# Engineering a nanobody against the spliceosomal protein DIB1

Target, DIB1 from Microsporidia (possibly a single domain of it): MINTLESLDAVNGAVGGTSCKLVVVRFGDRGDPLCIHMDGLLERICLALSNYVEIYVCERSSVRELVDPMGLDSPVNIMCFFNRRHIKIDCSSGDNDKINFFIENEEMLIELFTLAYKAGVKGKGIVRSPFKLRELQGEI

Starting nanobody, numbered sequentially along its chain: QVQLVESGGGLVQPGGRLRLSCAASGFSFRFTGMQWYRQSPGTERELVAAISGVDGKTDYGDSVKGRFTISRDNAKTTVYLEMNSLKPEDTATYYCSAEDGGKQYWGRGTQVTVSS

Predicted complex (target, then binder):
Amino acid sequence: MINTLESLDAVNGAVGGTSCKLVVVRFGDRGDPLCIHMDGLLERICLALSNYVEIYVCERSSVRELVDPMGLDSPVNIMCFFNRRHIKIDCSSGDNDKINFFIENEEMLIELFTLAYKAGVKGKGIVRSPFKLRELQGEI
Amino acid sequence: QVQLVESGGGLVQPGGRLRLSCAASGFSFRFTGMQWYRQSPGTERELVAAISGVDGKTDYGDSVKGRFTISRDNAKTTVYLEMNSLKPEDTATYYCSAEDGGKQYWGRGTQVTVSS
Repeated sequence: MINTLESLDAVNGAVGGTSCKLVVVRFGDRGDPLCIHMDGLLERICLALSNYVEIYVCERSSVRELVDPMGLDSPVNIMCFFNRRHIKIDCSSGDNDKINFFIENEEMLIELFTLAYKAGVKGKGIVRSPFKLRELQGEI
Repeated sequence: QVQLVESGGGLVQPGGRLRLSCAASGFSFRFTGMQWYRQSPGTERELVAAISGVDGKTDYGDSVKGRFTISRDNAKTTVYLEMNSLKPEDTATYYCSAEDGGKQYWGRGTQVTVSS
């Protein structure tokens, strides 16, 4: 089961209070069809990843002060944190701060989060996707 | 491109106060950890203070605890170092630093001289 973060304080608490797991936060709108679909995928994989990943969802309206600074204006925006540090993911999208596009392939999503976790454990702040952007987007 | 610009250094008498500022640009500041380091001639650069971008928690070098305060203003993308009860041993070049994408970035530094 994926918990909802209802404020910036809740986001800060989840990210700052978790020292041994990757914290994944999906920012978006609960009513958006893409977020509903993404949340279904996240729910299916969250138990498999639960030993090293904690997944949360957060309404964009609950964290308005983050929207402009972090560019949270896509339907789906996924950010990763480890040990109180922002973990960047280079998917060749031009925006390493977040995954701001839909990924339908569960295996690819699991791999990206696993790599982000491993990067965090090694004290690194960025991971490079082993997949091409078009593969992540389901185009090849 | 990451830019860190320090200001507020100068000459001050022992027991004096200074406030250093670091204006940051070229990266997503909001969740980025910020630090102040210092270096005297002939020594290694040492951590003075750090502030988390996630929850604002701070950490200090042992020699400055209780005297220095780091803070940040996310709206202005600026980090500060309030320096009180200054001692001659605090004389150094002070550098603003940021960790972004696992890489450490440095400003050009600002000189602080504490002399009687």

Nothing here is measured in a laboratory; all structures and outcomes are computational predictions.

## CDR2 and its neighboring loops

The variant p.Val54Met + p.Lys57Arg + p.Gly102Ser has much lower predicted affinity than the starting design, which remains the incumbent, or best design so far. In the original CDR2, Val54 packs against target Val15 and Arg84, and Lys57 lies against Arg84 despite their like charges. Gly102 in CDR3 only grazes the target. The variant has no reliable pose, and no single mutation can be blamed.

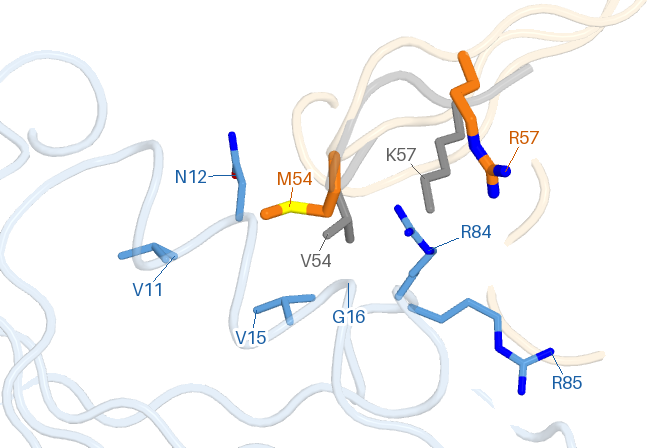
The mutations p.Val54Met + p.Lys57Arg near target Val15 and Arg84, with old side chains gray, new ones orange and target residues blue. Each close-up shows one of several predicted models, with close polar atoms joined by dashes; some don't hold up in repeat predictions, and the text doesn't count them.

With p.Ser28Lys + p.Gly102Ile, predicted binding is sharply reduced. Ser28 in CDR1 had packed against target Met70 and hydrogen-bonded to Asp97, while Gly102 had brushed Arg85 and Gly125. The model cannot place this variant confidently, so the cause is unclear.

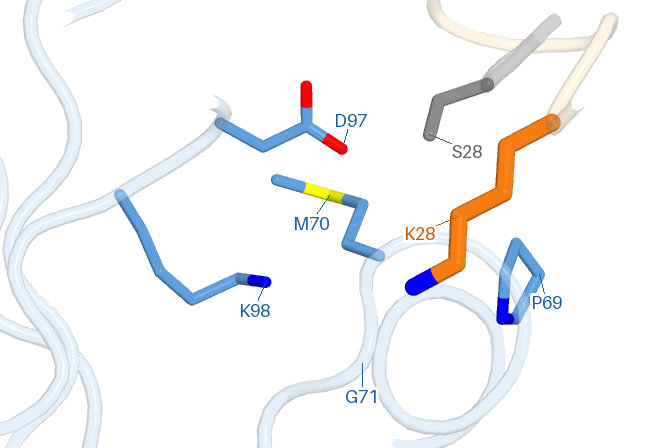
The mutation p.Ser28Lys beside target Pro69, Met70 and Asp97.

The mutation p.Asp55Tyr is computed to be highly unfavorable. Asp55 in CDR2 forms a salt bridge with target Arg84, which a neutral tyrosine cannot reproduce. Lost charge or added bulk may be responsible, though no dependable pose is available to distinguish them.

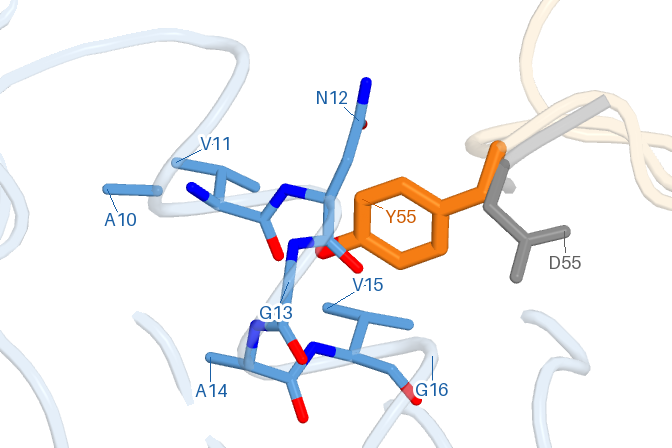
The mutation p.Asp55Tyr, laid onto the earlier design's pose, near target Asn12, Val15 and Gly16.

For p.Ser52Asp, predicted affinity is higher, and the variant becomes the incumbent. Serine hardly reaches target Arg84, whereas aspartate forms a salt bridge with it. Nearby, binder Val54 gains packing and a backbone hydrogen bond with target Asn12. The added charge pairing plausibly helps seat CDR2.

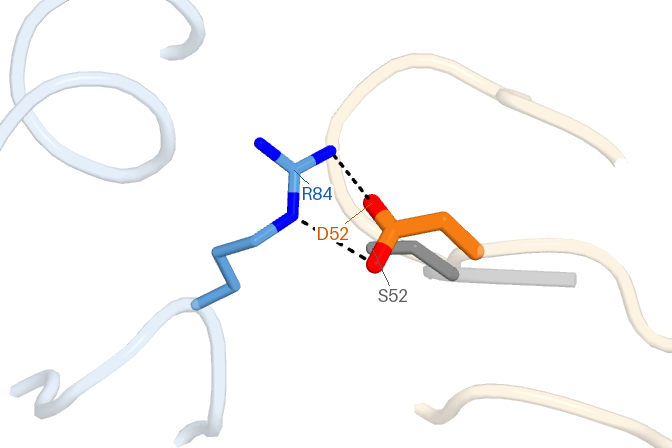
The mutation p.Ser52Asp beside target Arg84.

## CDR1 and the surrounding contacts

Predicted binding is improved by p.Ser28Lys, which is carried forward. The serine's hydrogen bond to target Asp97 gives way to lysine packing against both Met70 and Asp97. A long, positive side chain seems suited to a site where a nonpolar residue adjoins an acid. The earlier loss with this mutation came alongside p.Gly102Ile and without Asp52.

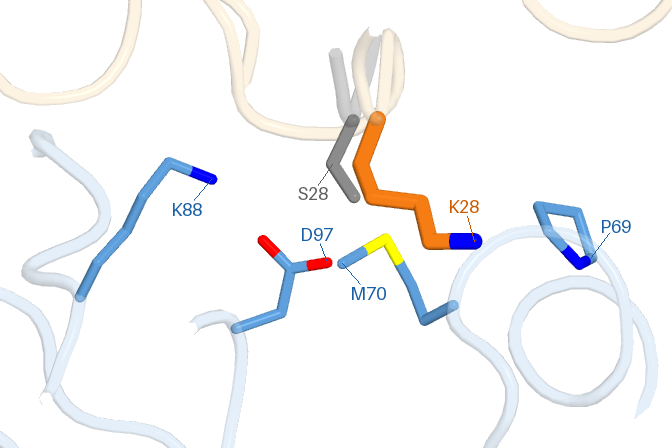
The mutation p.Ser28Lys among target Pro69, Met70, Lys88 and Asp97.

Next, p.Lys28Val gives much lower predicted affinity. Valine still touches target Asp97 but no longer reaches Met70. Binder Phe31 also loses target Met79, and Val54 loses its backbone hydrogen bond to Asn12. A short, branched residue here apparently unsettles contacts well beyond its own.

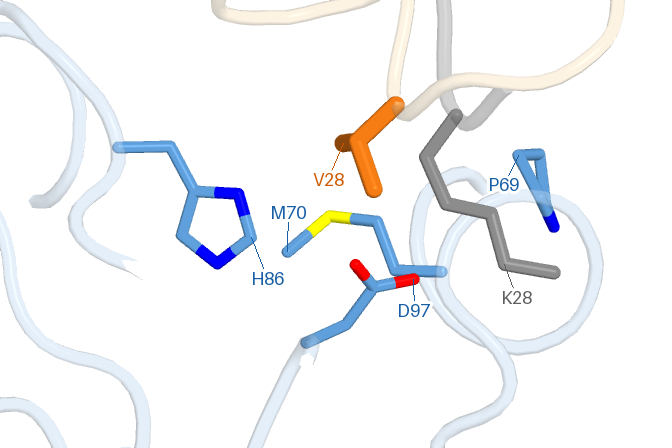
The mutation p.Lys28Val near target Pro69, Met70 and Asp97.

The combination p.Asp55Pro + p.Gly101Asp + p.Gly102Lys is computed to be strongly unfavorable, and its pose is uncertain. It removes the salt bridge from Asp55 to target Arg84 and places charges on CDR3 glycines that had only skimmed the region around target Gly125. Any of these changes could contribute.

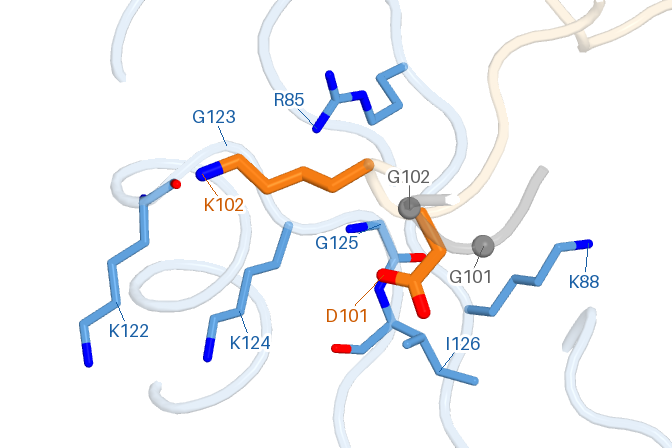
The mutations p.Gly101Asp + p.Gly102Lys, laid onto the earlier design's pose, near target Lys88, Gly125 and Ile126.

With p.Val54Pro, predicted binding is greatly reduced. Val54 had packed against target Asn12, Val15 and Arg84, with a backbone hydrogen bond to Asn12. Proline restricts backbone geometry and may not suit the loop in this particular incumbent, but no credible pose emerges to test that idea.

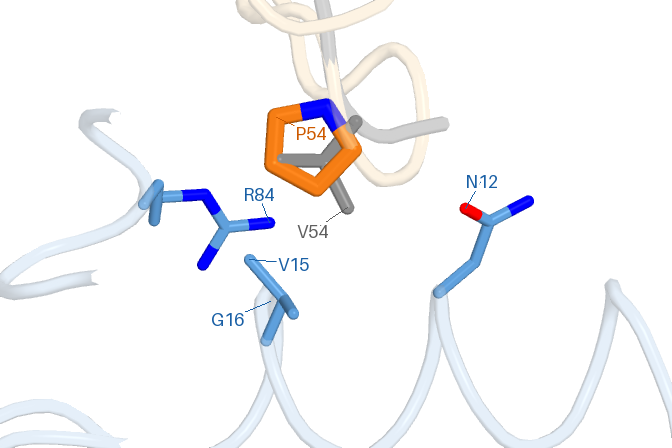
The mutation p.Val54Pro near target Asn12, Val15 and Arg84.

Predicted affinity for p.Phe31Lys is far lower, with no trustworthy pose. Phe31 in CDR1 rests in a hydrophobic patch formed by target Leu66, Met70, Met79 and Phe81. Lysine would probably give up the ring's broad packing while bringing a charge into nonpolar surroundings.

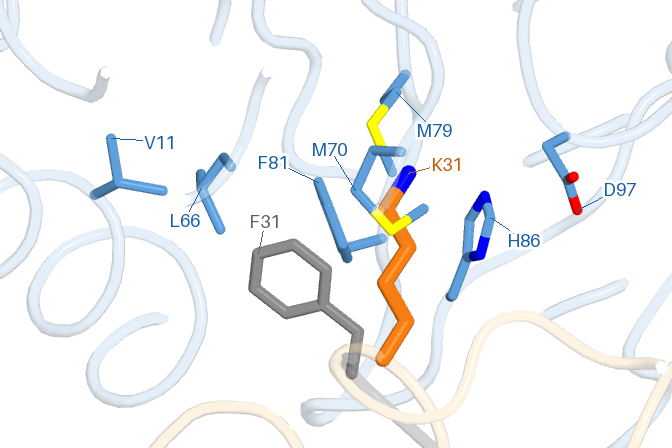
The mutation p.Phe31Lys, laid onto the earlier design's pose, among target Leu66, Met70, Met79 and Phe81.

The variant p.Arg30Tyr + p.Val54Asn + p.Gly101Thr is computed to be very unfavorable. In the incumbent, Arg30 hydrogen-bonds to target Asn12 and packs against Leu66 and Met70, Val54 covers Val15, and Gly101 lightly touches Lys88, Gly125 and Ile126. All three CDRs change and the pose becomes unreliable, so the loss cannot be apportioned.

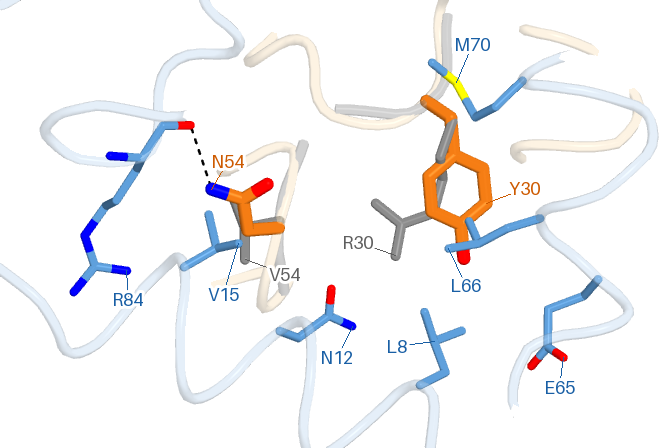
The mutations p.Val54Asn + p.Arg30Tyr near target Leu8, Asn12, Val15 and Leu66.

For p.Arg30Tyr + p.Asp52Tyr + p.Gly102Ile, predicted binding is improved, making this the incumbent. Tyr30 gives up the arginine's contacts with target Asn12 and Met70 but packs against Leu8 and Leu66. Tyr52 replaces the salt bridge to Arg84 with packing, and Ile102 settles against Gly125 and Ile126. Binder Lys28 also reaches target Pro69, and Asp55 and Lys57 gain packing on Arg84, although Asp100 loses its salt bridge to Lys88. Broader packing appears to outweigh the lost polar contacts, but the credit belongs to the set.

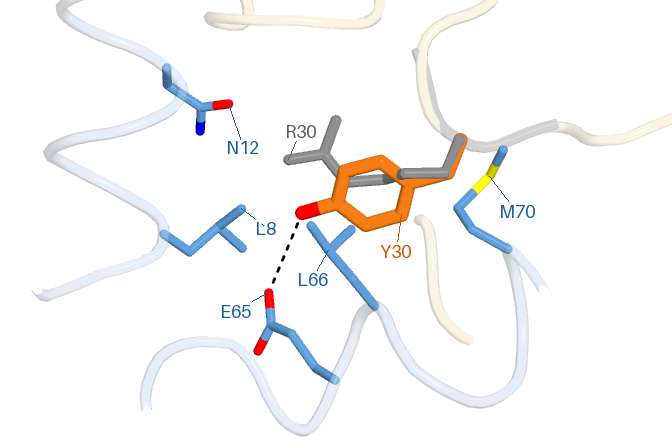
The mutation p.Arg30Tyr beside target Leu8, Asn12 and Leu66.

## CDR3 at the Gly125 loop

The mutation p.Gly101Asp leaves predicted affinity much lower. Gly101 in the incumbent makes a hydrogen bond with target Gly125, backbone to backbone. Aspartate keeps only glancing contacts, and neighboring Ile102 loses its packing on target Gly125 and Ile126. This close approach probably depends on glycine's small size or flexibility.

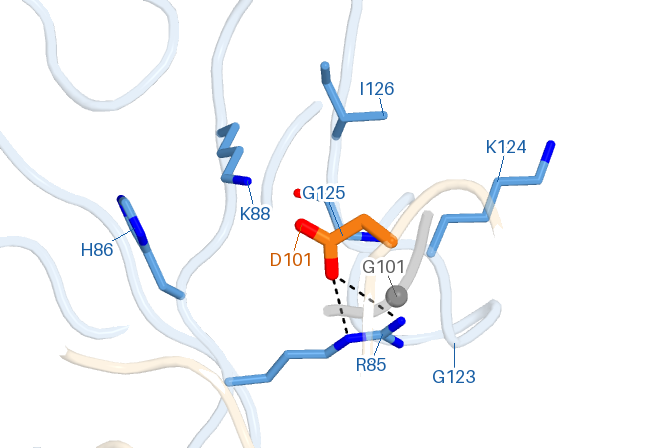
The mutation p.Gly101Asp near target Lys88, Gly125 and Ile126.

Predicted binding is greatly reduced by p.Ile102Phe. The ring lies against target Lys124 instead of Gly125 and Ile126. Binder Gly101 loses its backbone hydrogen bond and Lys28 loses target Pro69, while Asp100 regains its salt bridge to Lys88. The larger residue seems to displace CDR3, and the recovered charge pair does not compensate.

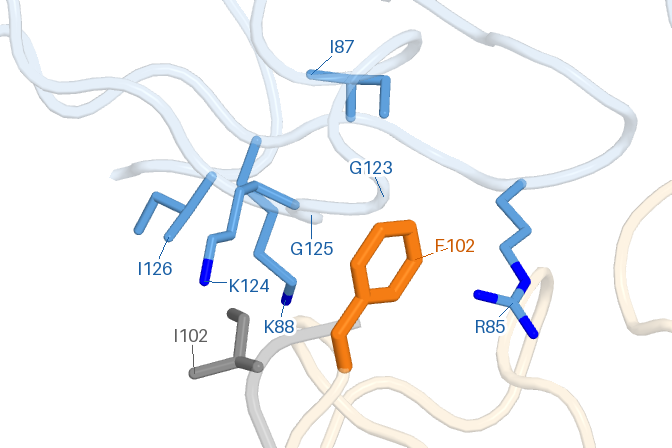
The mutation p.Ile102Phe near target Lys124, Gly125 and Ile126.

## CDR2 at Arg84 and Asn12

The charge reversal p.Lys57Asp is computed to be strongly unfavorable. Lysine had packed against target Arg84, and aspartate forms a salt bridge with it instead. The contacts do not explain the result, which cautions against judging a mutation by charge pairing alone.

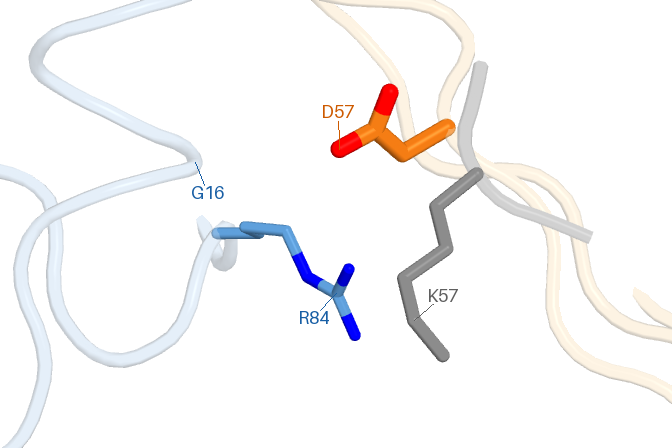
The mutation p.Lys57Asp beside target Gly16 and Arg84.

With p.Val54Pro + p.Gln104Glu, predicted affinity is higher, and both mutations join the incumbent. Proline keeps the packing on target Asn12 and Val15 but gives up the backbone hydrogen bond and the contacts with Phe81 and Arg84. Binder Tyr30 gains a hydrogen bond to Asn12, while position 104 has no lasting target contact before or after. Proline was unfavorable earlier, so its effect may depend on the intervening mutations at 30, 52 and 102, or on Glu104.

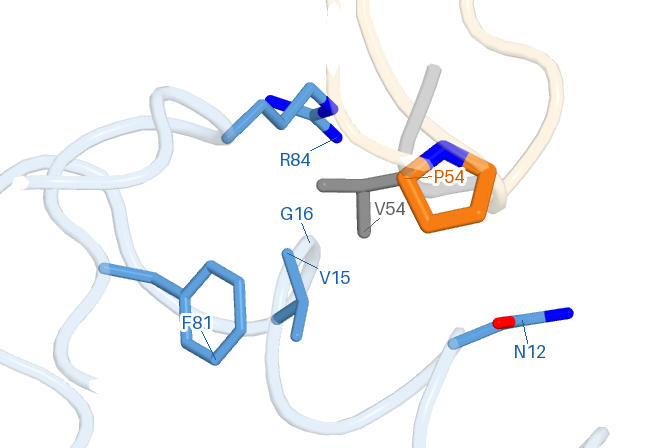
The mutation p.Val54Pro near target Asn12, Val15, Phe81 and Arg84.

## The hydrophobic patch and CDR3

For p.Phe31Ile, predicted binding is sharply reduced and no convincing pose remains. Isoleucine is nonpolar, but smaller than phenylalanine and branched near the backbone. Taken with the lysine variant, this suggests that spanning target Leu66, Met70, Met79 and Phe81 takes the ring's size and shape as well as its hydrophobicity.

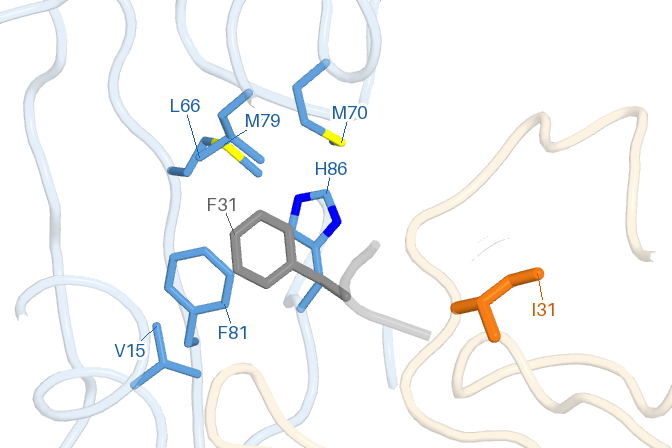
The mutation p.Phe31Ile, laid onto the earlier design's pose, among target Leu66, Met70, Met79 and Phe81.

Predicted affinity is far lower with p.Asp100Thr. The aspartate only brushes target Arg85 and Gly125. Threonine gains a backbone hydrogen bond to Lys88, but binder Ile102 loses its packing on Gly125. Asp100 may therefore matter through loop shape, or through its charge near basic target residues.

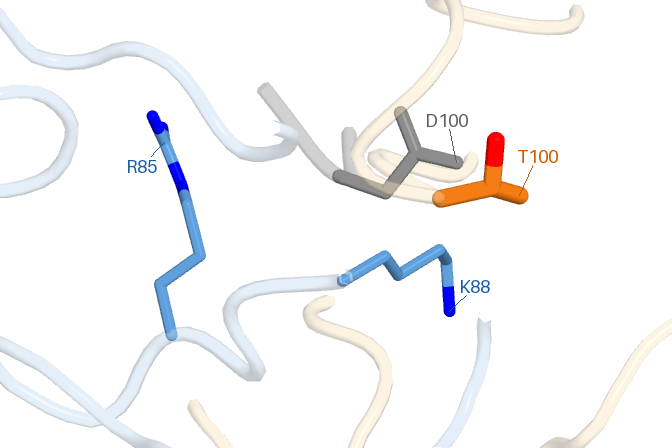
The mutation p.Asp100Thr near target Arg85 and Lys88.

The mutation p.Gly101Ile is computed to be highly unfavorable and yields no reliable pose. It adds a bulky side chain where the binder's backbone hydrogen-bonds to target Gly125. As with aspartate, the likely problem is too little room or a backbone shape that favors glycine.

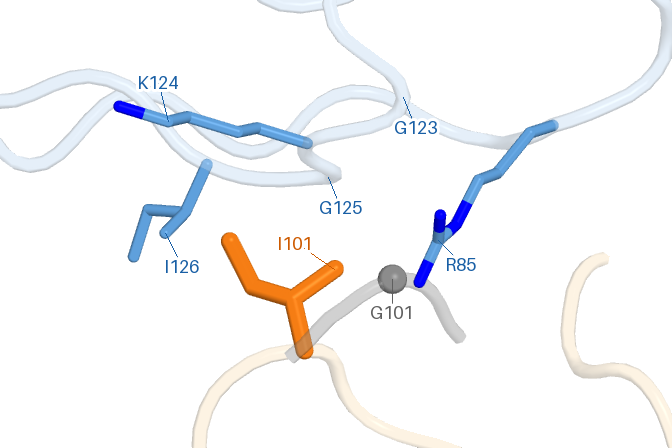
The mutation p.Gly101Ile near target Lys124, Gly125 and Ile126.

## The interface as a whole

The best design carries p.Ser28Lys + p.Arg30Tyr + p.Ser52Tyr + p.Val54Pro + p.Gly102Ile + p.Gln104Glu. Its interface is confidently modelled, and its predicted affinity is much higher than that of the starting nanobody.

Its sequence is: QVQLVESGGGLVQPGGRLRLSCAASGFKFYFTGMQWYRQSPGTERELVAAIYGPDGKTDYGDSVKGRFTISRDNAKTTVYLEMNSLKPEDTATYYCSAEDGIKEYWGRGTQVTVSS

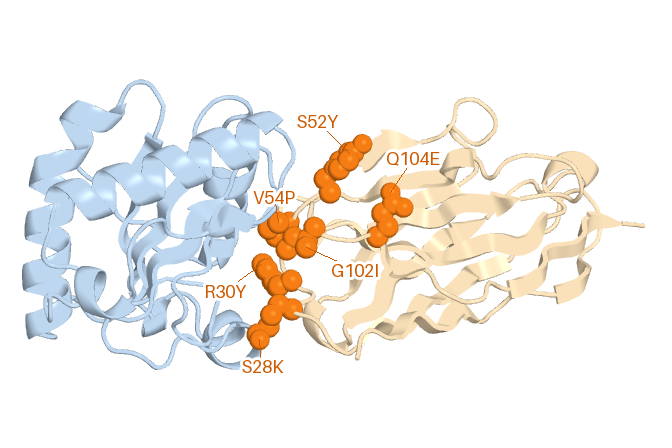
The whole final complex, with the target pale blue, the binder pale orange and side chains that differ from the start as orange spheres.

In CDR1, the predictions favor phenylalanine at 31, covering target Leu66, Met70, Met79 and Phe81. They also favor a long, positive residue at 28, where lysine ends up packing against Pro69 and Met70 and forming a salt bridge with Asp97. Tyr30 fits against target Leu8, Leu66 and Asn12, though it is never tested alone.

In CDR2, they favor an acid at 55 to pair with target Arg84, with lysine retained at 57. Position 52 accepts aspartate or, in combination with other mutations, tyrosine. Position 54 suits a compact nonpolar residue against target Asn12 and Val15, with proline favored only in some contexts.

In CDR3, they favor Asp100, a glycine at 101 that meets the backbone of target Gly125, and isoleucine at 102 against Gly125 and Ile126. Binder Glu99, never varied, keeps its salt bridge to target Arg85.

The predictions disfavor losing the ring at 31, valine at 28, tyrosine at 55, an acid at 57, threonine at 100, added side chains at 101 and phenylalanine at 102. Above all, they disfavor gaining a polar contact at the expense of close packing.